# Side-chain swaps in a minibinder against a Xanthomonadales protein

The target is a putative outer membrane protein from Xanthomonadales, possibly a single domain of it.

Target sequence: MRTTRIAATVVLTLAVCSAASAQNPAKTLDPPTTPAGAPQPSPGDSEALSTLSAVNEHEIASAEIAQGKALGNATREYARMLQKDHNANLAKVKELSQTTRTPLAESAAVKAMKDSSAAEREQLGRLDGKAFESAYLQAMIDGHAKVLSTIDQKLLPAATDAAIATHLRNTRESVNRHLSQARKLKSELPSGA

Starting minibinder: DKDLSKEEIVSLIFKEMFKYFSNLYDELEKKGASSEILEEVSLLFLSQRSFFFKNNDFFFFFF

Here is the predicted structure of the unmutated complex.
Amino acid sequence: MRTTRIAATVVLTLAVCSAASAQNPAKTLDPPTTPAGAPQPSPGDSEALSTLSAVNEHEIASAEIAQGKALGNATREYARMLQKDHNANLAKVKELSQTTRTPLAESAAVKAMKDSSAAEREQLGRLDGKAFESAYLQAMIDGHAKVLSTIDQKLLPAATDAAIATHLRNTRESVNRHLSQARKLKSELPSGA
Amino acid sequence: DKDLSKEEIVSLIFKEMFKYFSNLYDELEKKGASSEILEEVSLLFLSQRSFFFKNNDFFFFFF
């Protein structure tokens, strides 16, 4: 008999950083010319592509971790499919960044997502066997559901370039399929364990 | 009293959670904790993260 009282530690520490350094990076002074009428990338379009880039990289890396584990065949095929689909999506993000002249950038939101995703991958990587398989599928459910809500509530409303908006809608469709598949696989896992 | 954005608050929460659970895992491993205990530490982190995502009203605005 064991006492599993791992104390849920208060996570809320001092959130104080009078970080008055929350500036944009130092703007190098461009040549004295101000390009009148030059198109500027929309912040919403940059945020969309940058968010999708971070999502795709996370899903690819997670699928690579999963394929190194002992998995049921269906879960392994799911991870292979995710790796393939998210690589293709990432390639489209990079293409759109070039063709729409919308550089990728790391906003505070994108950085928070990358940090949270990296921590998730570290903890997933520490699991094996049935614990890994269950946690991986749950992480895919949670992550894909979050991506759907992010596309619908933040990225699509702020997108201004038609090709970027189309890609967001296509991504929404594929993410919804990935979510449904993860839910099905999770529900088919043996209970208990 | 600093007015952090909701995104900044969530980022700090995850950053502190990650440090806490990573340190806990490493300390328990160094002390010879069983693989079952180490597994529970990892699962506890992942369940806390899942809890954040399930509460759409609270966590929707942080990402």

Every structure and outcome here comes from a prediction model, and none from an experiment.

## 1. Phe63Gln

Phe63, the last residue of the binder's tail, packs against target Ala112 and Met113. Compared with the starting design, our first reference, the swap is predicted to be deleterious. The binder shifts and Gln63 finds no stable partner, probably because a polar amide suits this nonpolar patch poorly.

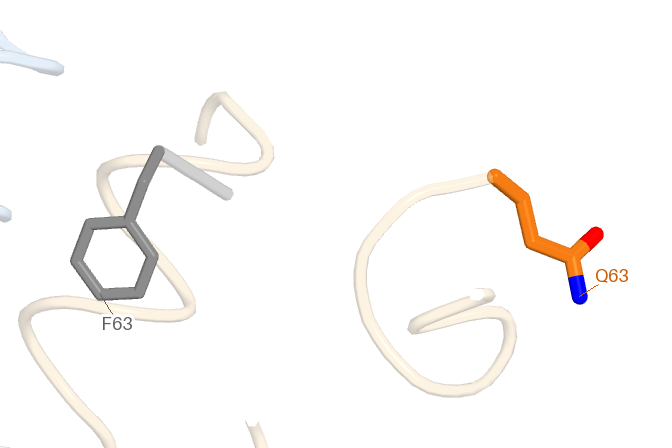
Phe63Gln with the old binder overlaid on the new pose, the old side chain gray and the new one orange; target residues, blue in these close-ups, are too distant to appear. Each close-up shows one of several predicted models, with close polar atoms joined by dashes; the text counts only contacts that most of the models share.

## 2. Ser50Trp

Ser50, in the binder's second helix, hydrogen-bonds to target Asp142. With tryptophan here, binding is less likely by the model. No reliable pose emerges, so we can only infer that the bulky indole fails to fit where a small hydroxyl did.

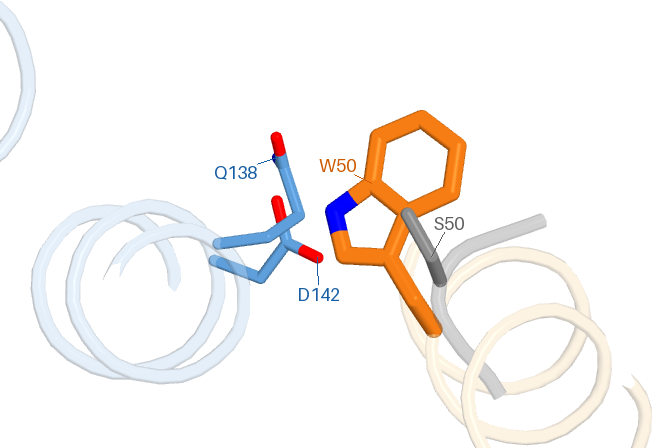
Ser50Trp beside target Gln138 and Asp142.

## 3. Ser22Ala + Tyr25Phe + Leu46Phe

In the binder's first helix, Ser22 hydrogen-bonds to target Glu122 and Tyr25 rests on target Arg126. Leu46, in the second, lies against the target's Glu120, Gln123 and Leu124. The combination is predicted to be deleterious, and the model cannot place the binder confidently. Lost hydroxyls or crowding at position 46 could each be responsible.

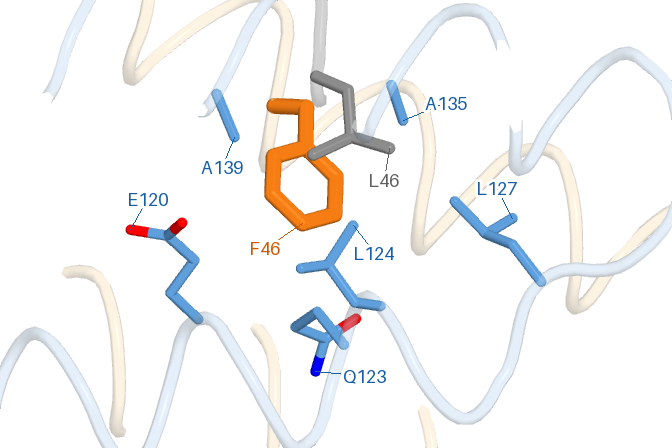
Leu46Phe among target Glu120, Gln123, Leu124, Leu127, Ala135 and Ala139.

## 4. Phe53Leu

Phe53, late in the binder's second helix, leans on target Asp142. The model rates this design more likely to bind, and it becomes the reference. The pose adjusts, and Leu53 packs against target Lys146. A smaller aliphatic group may fit better along lysine's hydrocarbon stem than a ring does beside a carboxylate.

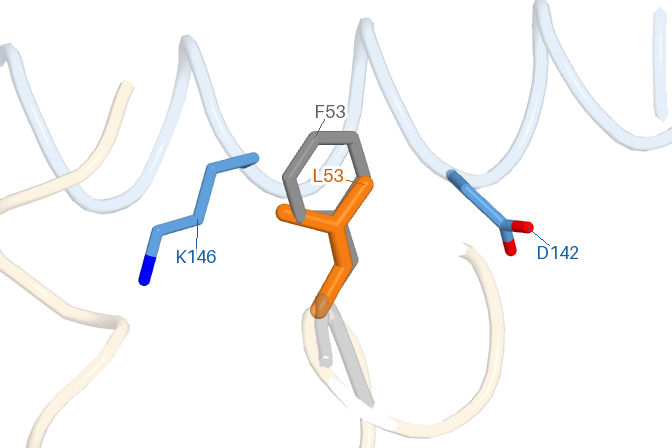
Phe53Leu near target Asp142 and Lys146, with the old binder overlaid on the new pose.

## 5. Lys6Leu + Phe14Ile + Phe59Leu

Phe14, in the binder's first helix, packs on target Ser116, while nearby Lys6 grazes target Pro25 and the tail's Phe59 grazes target Lys146. These swaps are predicted to be strongly deleterious. In the shifted pose, neither leucine holds a contact, Ile14 only brushes Ser116, and binder Glu7 leaves target Ala109. Isoleucine may lack the reach of phenylalanine, though that swap is not tested alone.

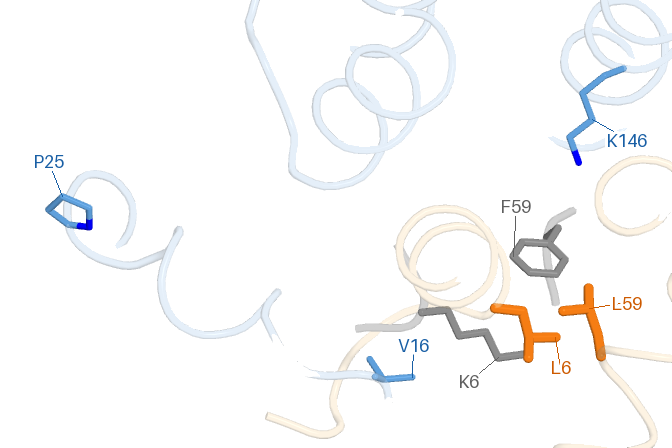
Lys6Leu and Phe59Leu with target Val16, Pro25 and Lys146.

## 6. Glu40Phe + Phe60Tyr + Phe61Lys

Glu40, in the binder's second helix, has no stable partner. In the tail, Phe60's backbone hydrogen-bonds to target Lys146, and Phe61 skims the target's Ala109, Lys146 and Lys154. By the model, this design is less likely to bind. The binder moves, and none of the new residues engages the target. Repulsion between Lys61 and the target's lysines is one possible cause.

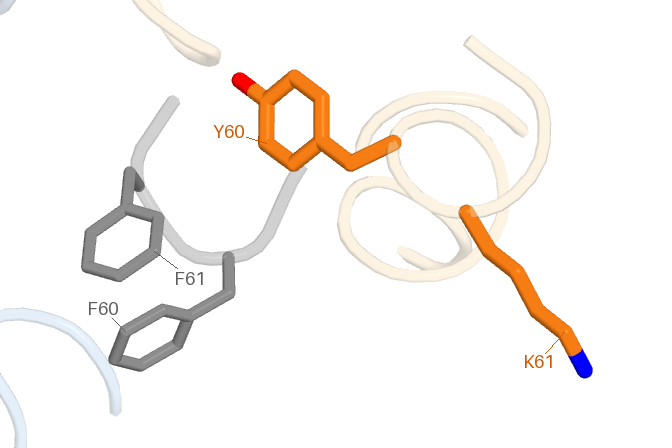
Phe60Tyr and Phe61Lys with the old binder overlaid on the new pose and no target residue close enough to draw.

## 7. Ser22Tyr

In the reference, binder Ser22 lightly touches target Glu122, Gln123 and Arg126. The prediction for tyrosine is strongly deleterious. Yet Tyr22 packs on Glu122 and Arg126, binder Glu7 gains target Ala108, and binder Phe52 gains target Cys17. These contacts do not explain the loss, and they show that touching more of the target need not help.

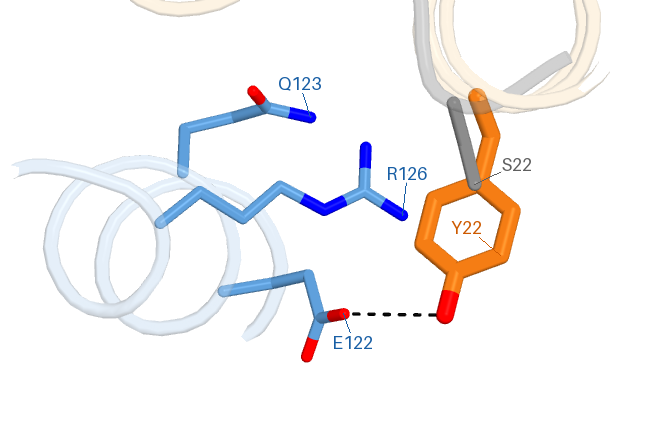
Ser22Tyr next to target Glu122, Gln123 and Arg126.

## 8. Phe52Arg + Phe59Tyr + Phe60Tyr

Phe52, in the binder's second helix, packs on target Val16. The tail's Phe59 brushes target Lys146, to which Phe60's backbone hydrogen-bonds. The resulting design is much less likely to bind, by the model. Arg52 and Tyr59 hold no contact, and Tyr60 only grazes Lys146. Binder Phe14 gains target Ala119, but binder Ser50 loses its bond to target Asp142. The added polarity may unseat this end of the binder.

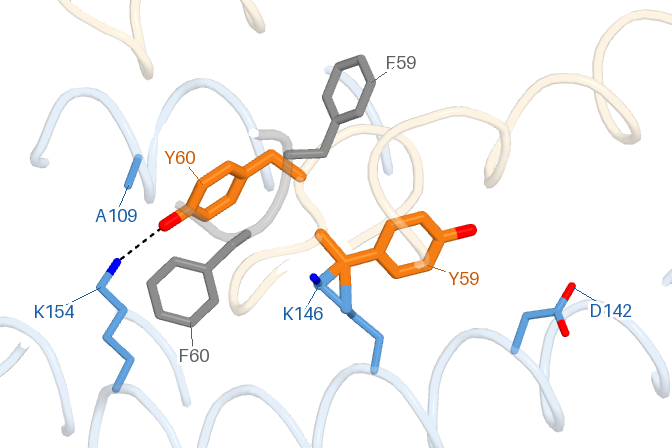
Phe59Tyr and Phe60Tyr with target Ala109, Asp142, Lys146 and Lys154, the old binder overlaid on the new pose.

## 9. Phe18His + Ser42Val + Phe60Pro

Phe18, in the binder's first helix, packs on target Ala119 and Glu122. Ser42, in the second, hydrogen-bonds to target Gln123 and touches target Leu127, while Phe60 makes its backbone bond to target Lys146. Together the swaps are predicted to be beneficial, and this design, which retains Leu53, becomes the reference.

His18 stays on Ala119 and adds a hydrogen bond to Glu122, which phenylalanine's ring cannot make. Val42 packs against the target's Gln123, Arg126 and Leu127. Pro60 keeps the backbone bond and may stiffen the tail. As the pose shifts, binder Ser22 bonds to Gln123 and binder Phe61 settles on target Gln153. No single swap can be credited.

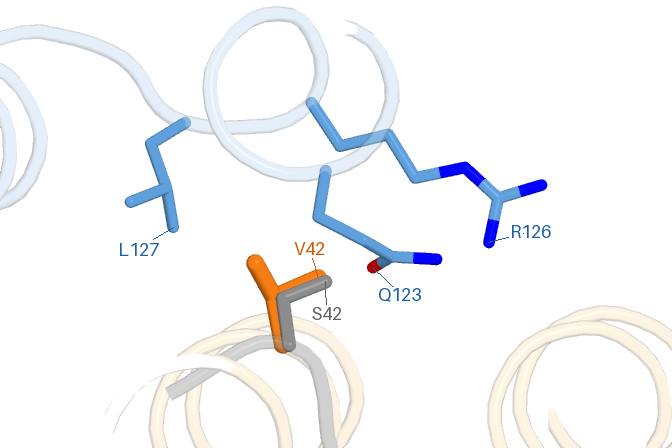
Ser42Val against target Gln123, Arg126 and Leu127.

## 10. Leu28Gln + Leu43Lys + Lys54Asn

Leu28, in the binder's first helix, has no lasting contact. In the second, Leu43 packs on target Leu127 and Lys54 forms a salt bridge with target Asp142. The model predicts a deleterious effect. Gln28 and Lys43 have no partner, Asn54 merely brushes Asp142, and the tail loses contacts with target Lys146, Thr150 and Gln153. Removing the charge pair plausibly contributes, as may placing a charge beside Leu127.

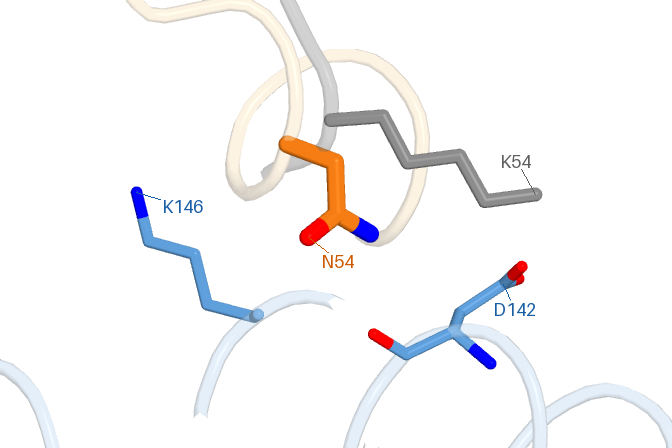
Lys54Asn near target Asp142 and Lys146, with the old binder overlaid on the new pose.

## 11. Phe63Gln

In the current reference, binder Phe63 nestles among target Val55, Met113, Lys146 and Val147, its backbone hydrogen-bonded to target Ser116. Glutamine is again predicted to be deleterious. Gln63 holds no contact, binder Leu53 and Pro60 lose their backbone bonds to Lys146, and binder Phe61 leaves target Thr150. The ring appears to anchor the whole tail in a largely hydrophobic pocket.

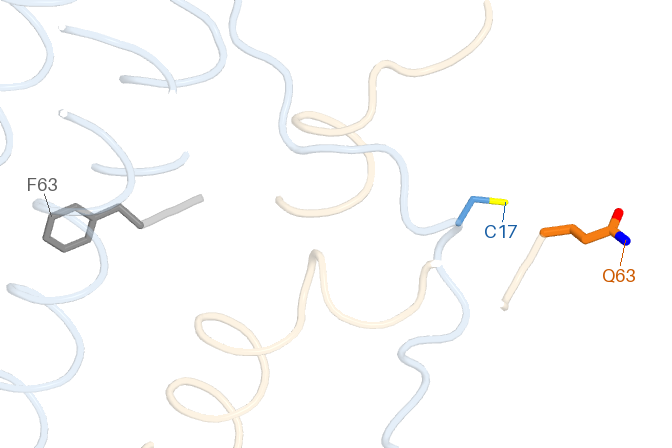
Phe63Gln near target Cys17, with the old binder overlaid on the new pose.

## 12. Tyr25Met + Leu44Met + Phe52His

Binder Tyr25 rests on target Arg126, whereas Leu44 and Phe52, in the second helix, have no steady partners. This design is less likely to bind, according to the model. Met25 still meets Arg126 and the other new residues remain free, but the binder adopts a different pose. An aromatic face may suit arginine's flat, charged group better, though the contacts leave the cause open.

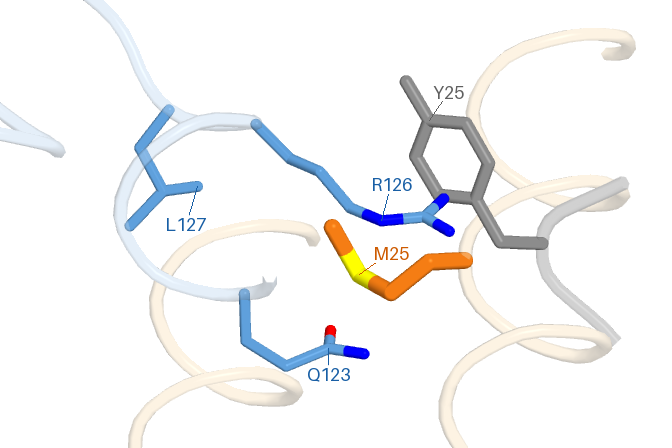
Tyr25Met with target Gln123, Arg126 and Leu127.

## 13. Gln48Phe

Gln48, in the binder's second helix, makes no persistent contact. The swap is predicted to be neutral, so the reference stands. Phe48 also finds no partner. Elsewhere, binder Asn56 and Phe62 replace Leu53 in bonding to target Lys146, binder Arg49 packs on target Ser116, and binder Phe61 leaves target Thr150 and Gln153. These changes may roughly cancel.

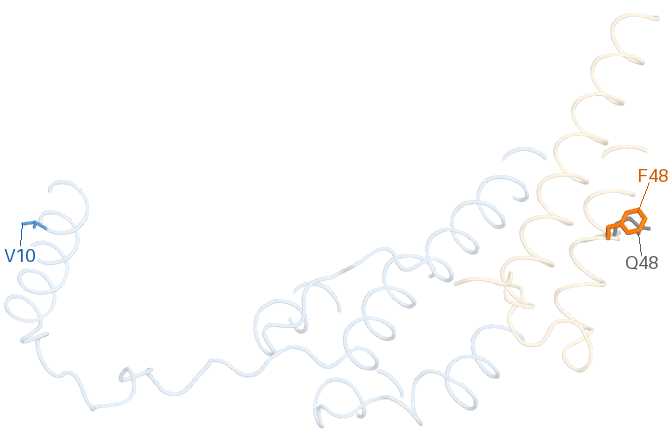
Gln48Phe near target Val10.

## 14. Phe61Tyr

The tail's Phe61 lies across target Thr150, Gln153 and Lys154. Adding a hydroxyl leaves predicted binding about the same, and the swap is not kept. Tyr61 loses that packing, but the backbone of binder Phe62 takes over from Leu53 at target Lys146, and binder Ile13 and Arg49 gain packing on target Val16 and Ser116, respectively. Such rearrangement may compensate.

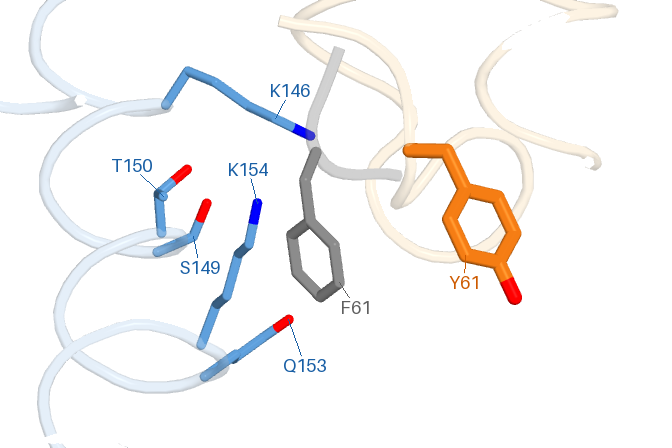
Phe61Tyr beside target Lys146, Ser149, Thr150, Gln153 and Lys154.

## 15. Phe63Lys

Binder Phe63 occupies the pocket formed by target Val55, Met113, Lys146 and Val147. Lysine makes the design less likely to bind, by the model. Lys63 finds no stable contact, and the bonds from binder Leu53 and Pro60 to Lys146 disappear. As with glutamine, a polar end group seems unsuited to the pocket, and here its charge may also repel Lys146.

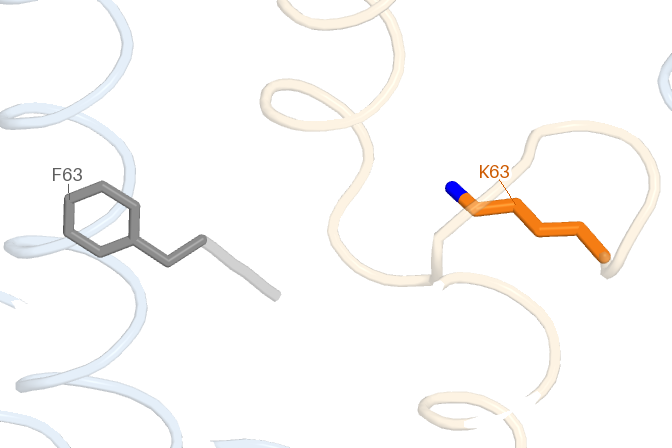
Phe63Lys with the old binder overlaid on the new pose and no target residue within drawing range.

## 16. Ile9Leu + Val42Thr + Leu43Ser

Ile9, in the binder's first helix, has no steady contact. Binder Val42 packs on target Gln123, Arg126 and Leu127, and neighboring Leu43 also meets Leu127. The predicted effect is neutral, and the reference is unchanged. Leu9 stays free, Ser43 only grazes Leu127, and binder Ser22 loses its bond to Gln123. Thr42 keeps Gln123 and Leu127, so its valine-like shape may preserve enough packing.

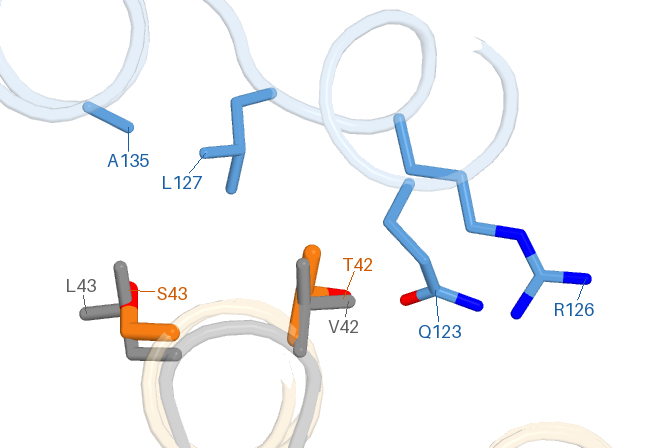
Val42Thr and Leu43Ser with target Gln123, Arg126, Leu127 and Ala135.

## 17. Phe62Leu

Phe62, in the binder's tail, covers target Ala112 and Ser116. Leucine here is predicted to be deleterious. Leu62 retains only Ala112, and in the shifted pose binder Glu7 loses target Ala109. The broader ring probably spans this stretch of small target side chains better.

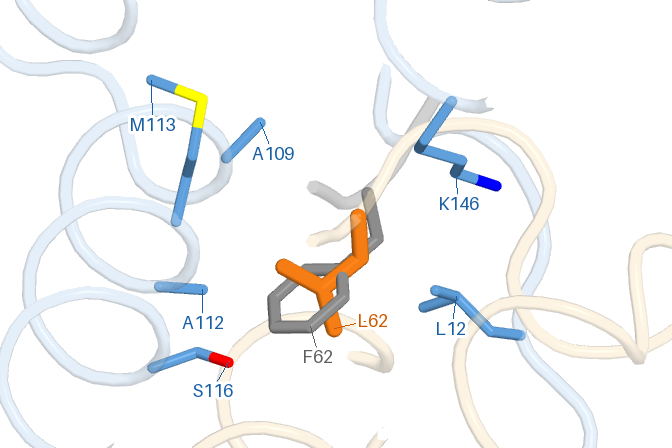
Phe62Leu among target Leu12, Ala109, Ala112, Met113, Ser116 and Lys146.

## 18. Phe61Leu + Phe62Ile + Phe63Leu

The binder's last three rings sit, respectively, on target Thr150, Gln153 and Lys154, on target Ala112 and Ser116, and in the pocket around target Met113. By the model, the aliphatic version is less likely to bind. None of the replacements holds a contact, and binder Pro60 loses its bond to target Lys146. Hydrophobicity alone seems insufficient, and ring size or shape probably matters.

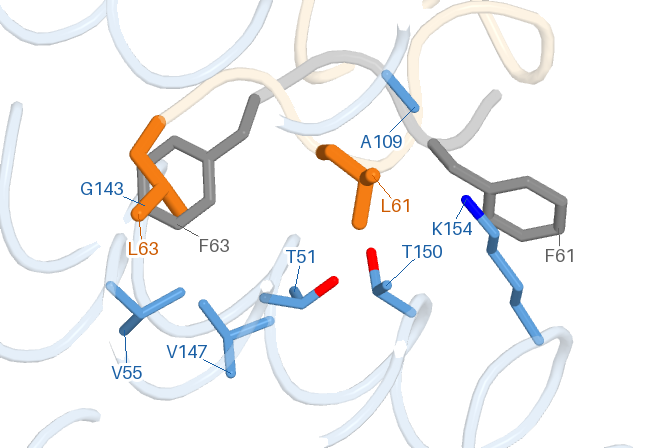
Phe61Leu and Phe63Leu with target Thr51, Val55, Ala109, Gly143, Val147, Thr150 and Lys154.

## The best design and what the target wants

Design 9 is the best overall, carrying Phe18His + Ser42Val + Phe53Leu + Phe60Pro. The model finds it far more likely to bind than the starting design and is confident in its interface.

Final sequence: DKDLSKEEIVSLIFKEMHKYFSNLYDELEKKGASSEILEEVVLLFLSQRSFFLKNNDFFPFFF

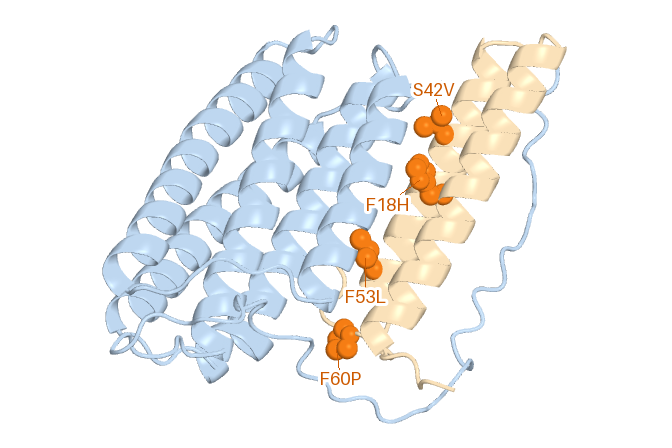
The final complex, with the target pale blue, the binder pale orange and the side chains that differ from the start as orange spheres.

The predictions favor an aromatic anchor in the binder's tail: Phe63 in the target's Val55, Met113 and Val147 pocket, and Phe62 over target Ala112 and Ser116. Position 61 also accepts tyrosine. Target Lys146 takes backbone hydrogen bonds from binder Pro60 and Leu53, and leucine is preferred to phenylalanine at 53.

Along the binder's helices, the favored design meets charged target residues with complementary partners: Lys15 with target Asp115, His18 with target Glu122, Asp26 and Tyr25 with target Arg126, Arg49 with target Glu120, and Ser50 and Lys54 with target Asp142. Binder Val42, Phe45 and Leu46 pack around target Gln123, and threonine appears tolerable at 42. These roles rest on modelled contacts or combined swaps, so they are less certain.

The predictions argue against bulky rings in place of binder Ser22 or Ser50, polar or charged residues at 63, and aliphatic replacements for the terminal phenylalanines.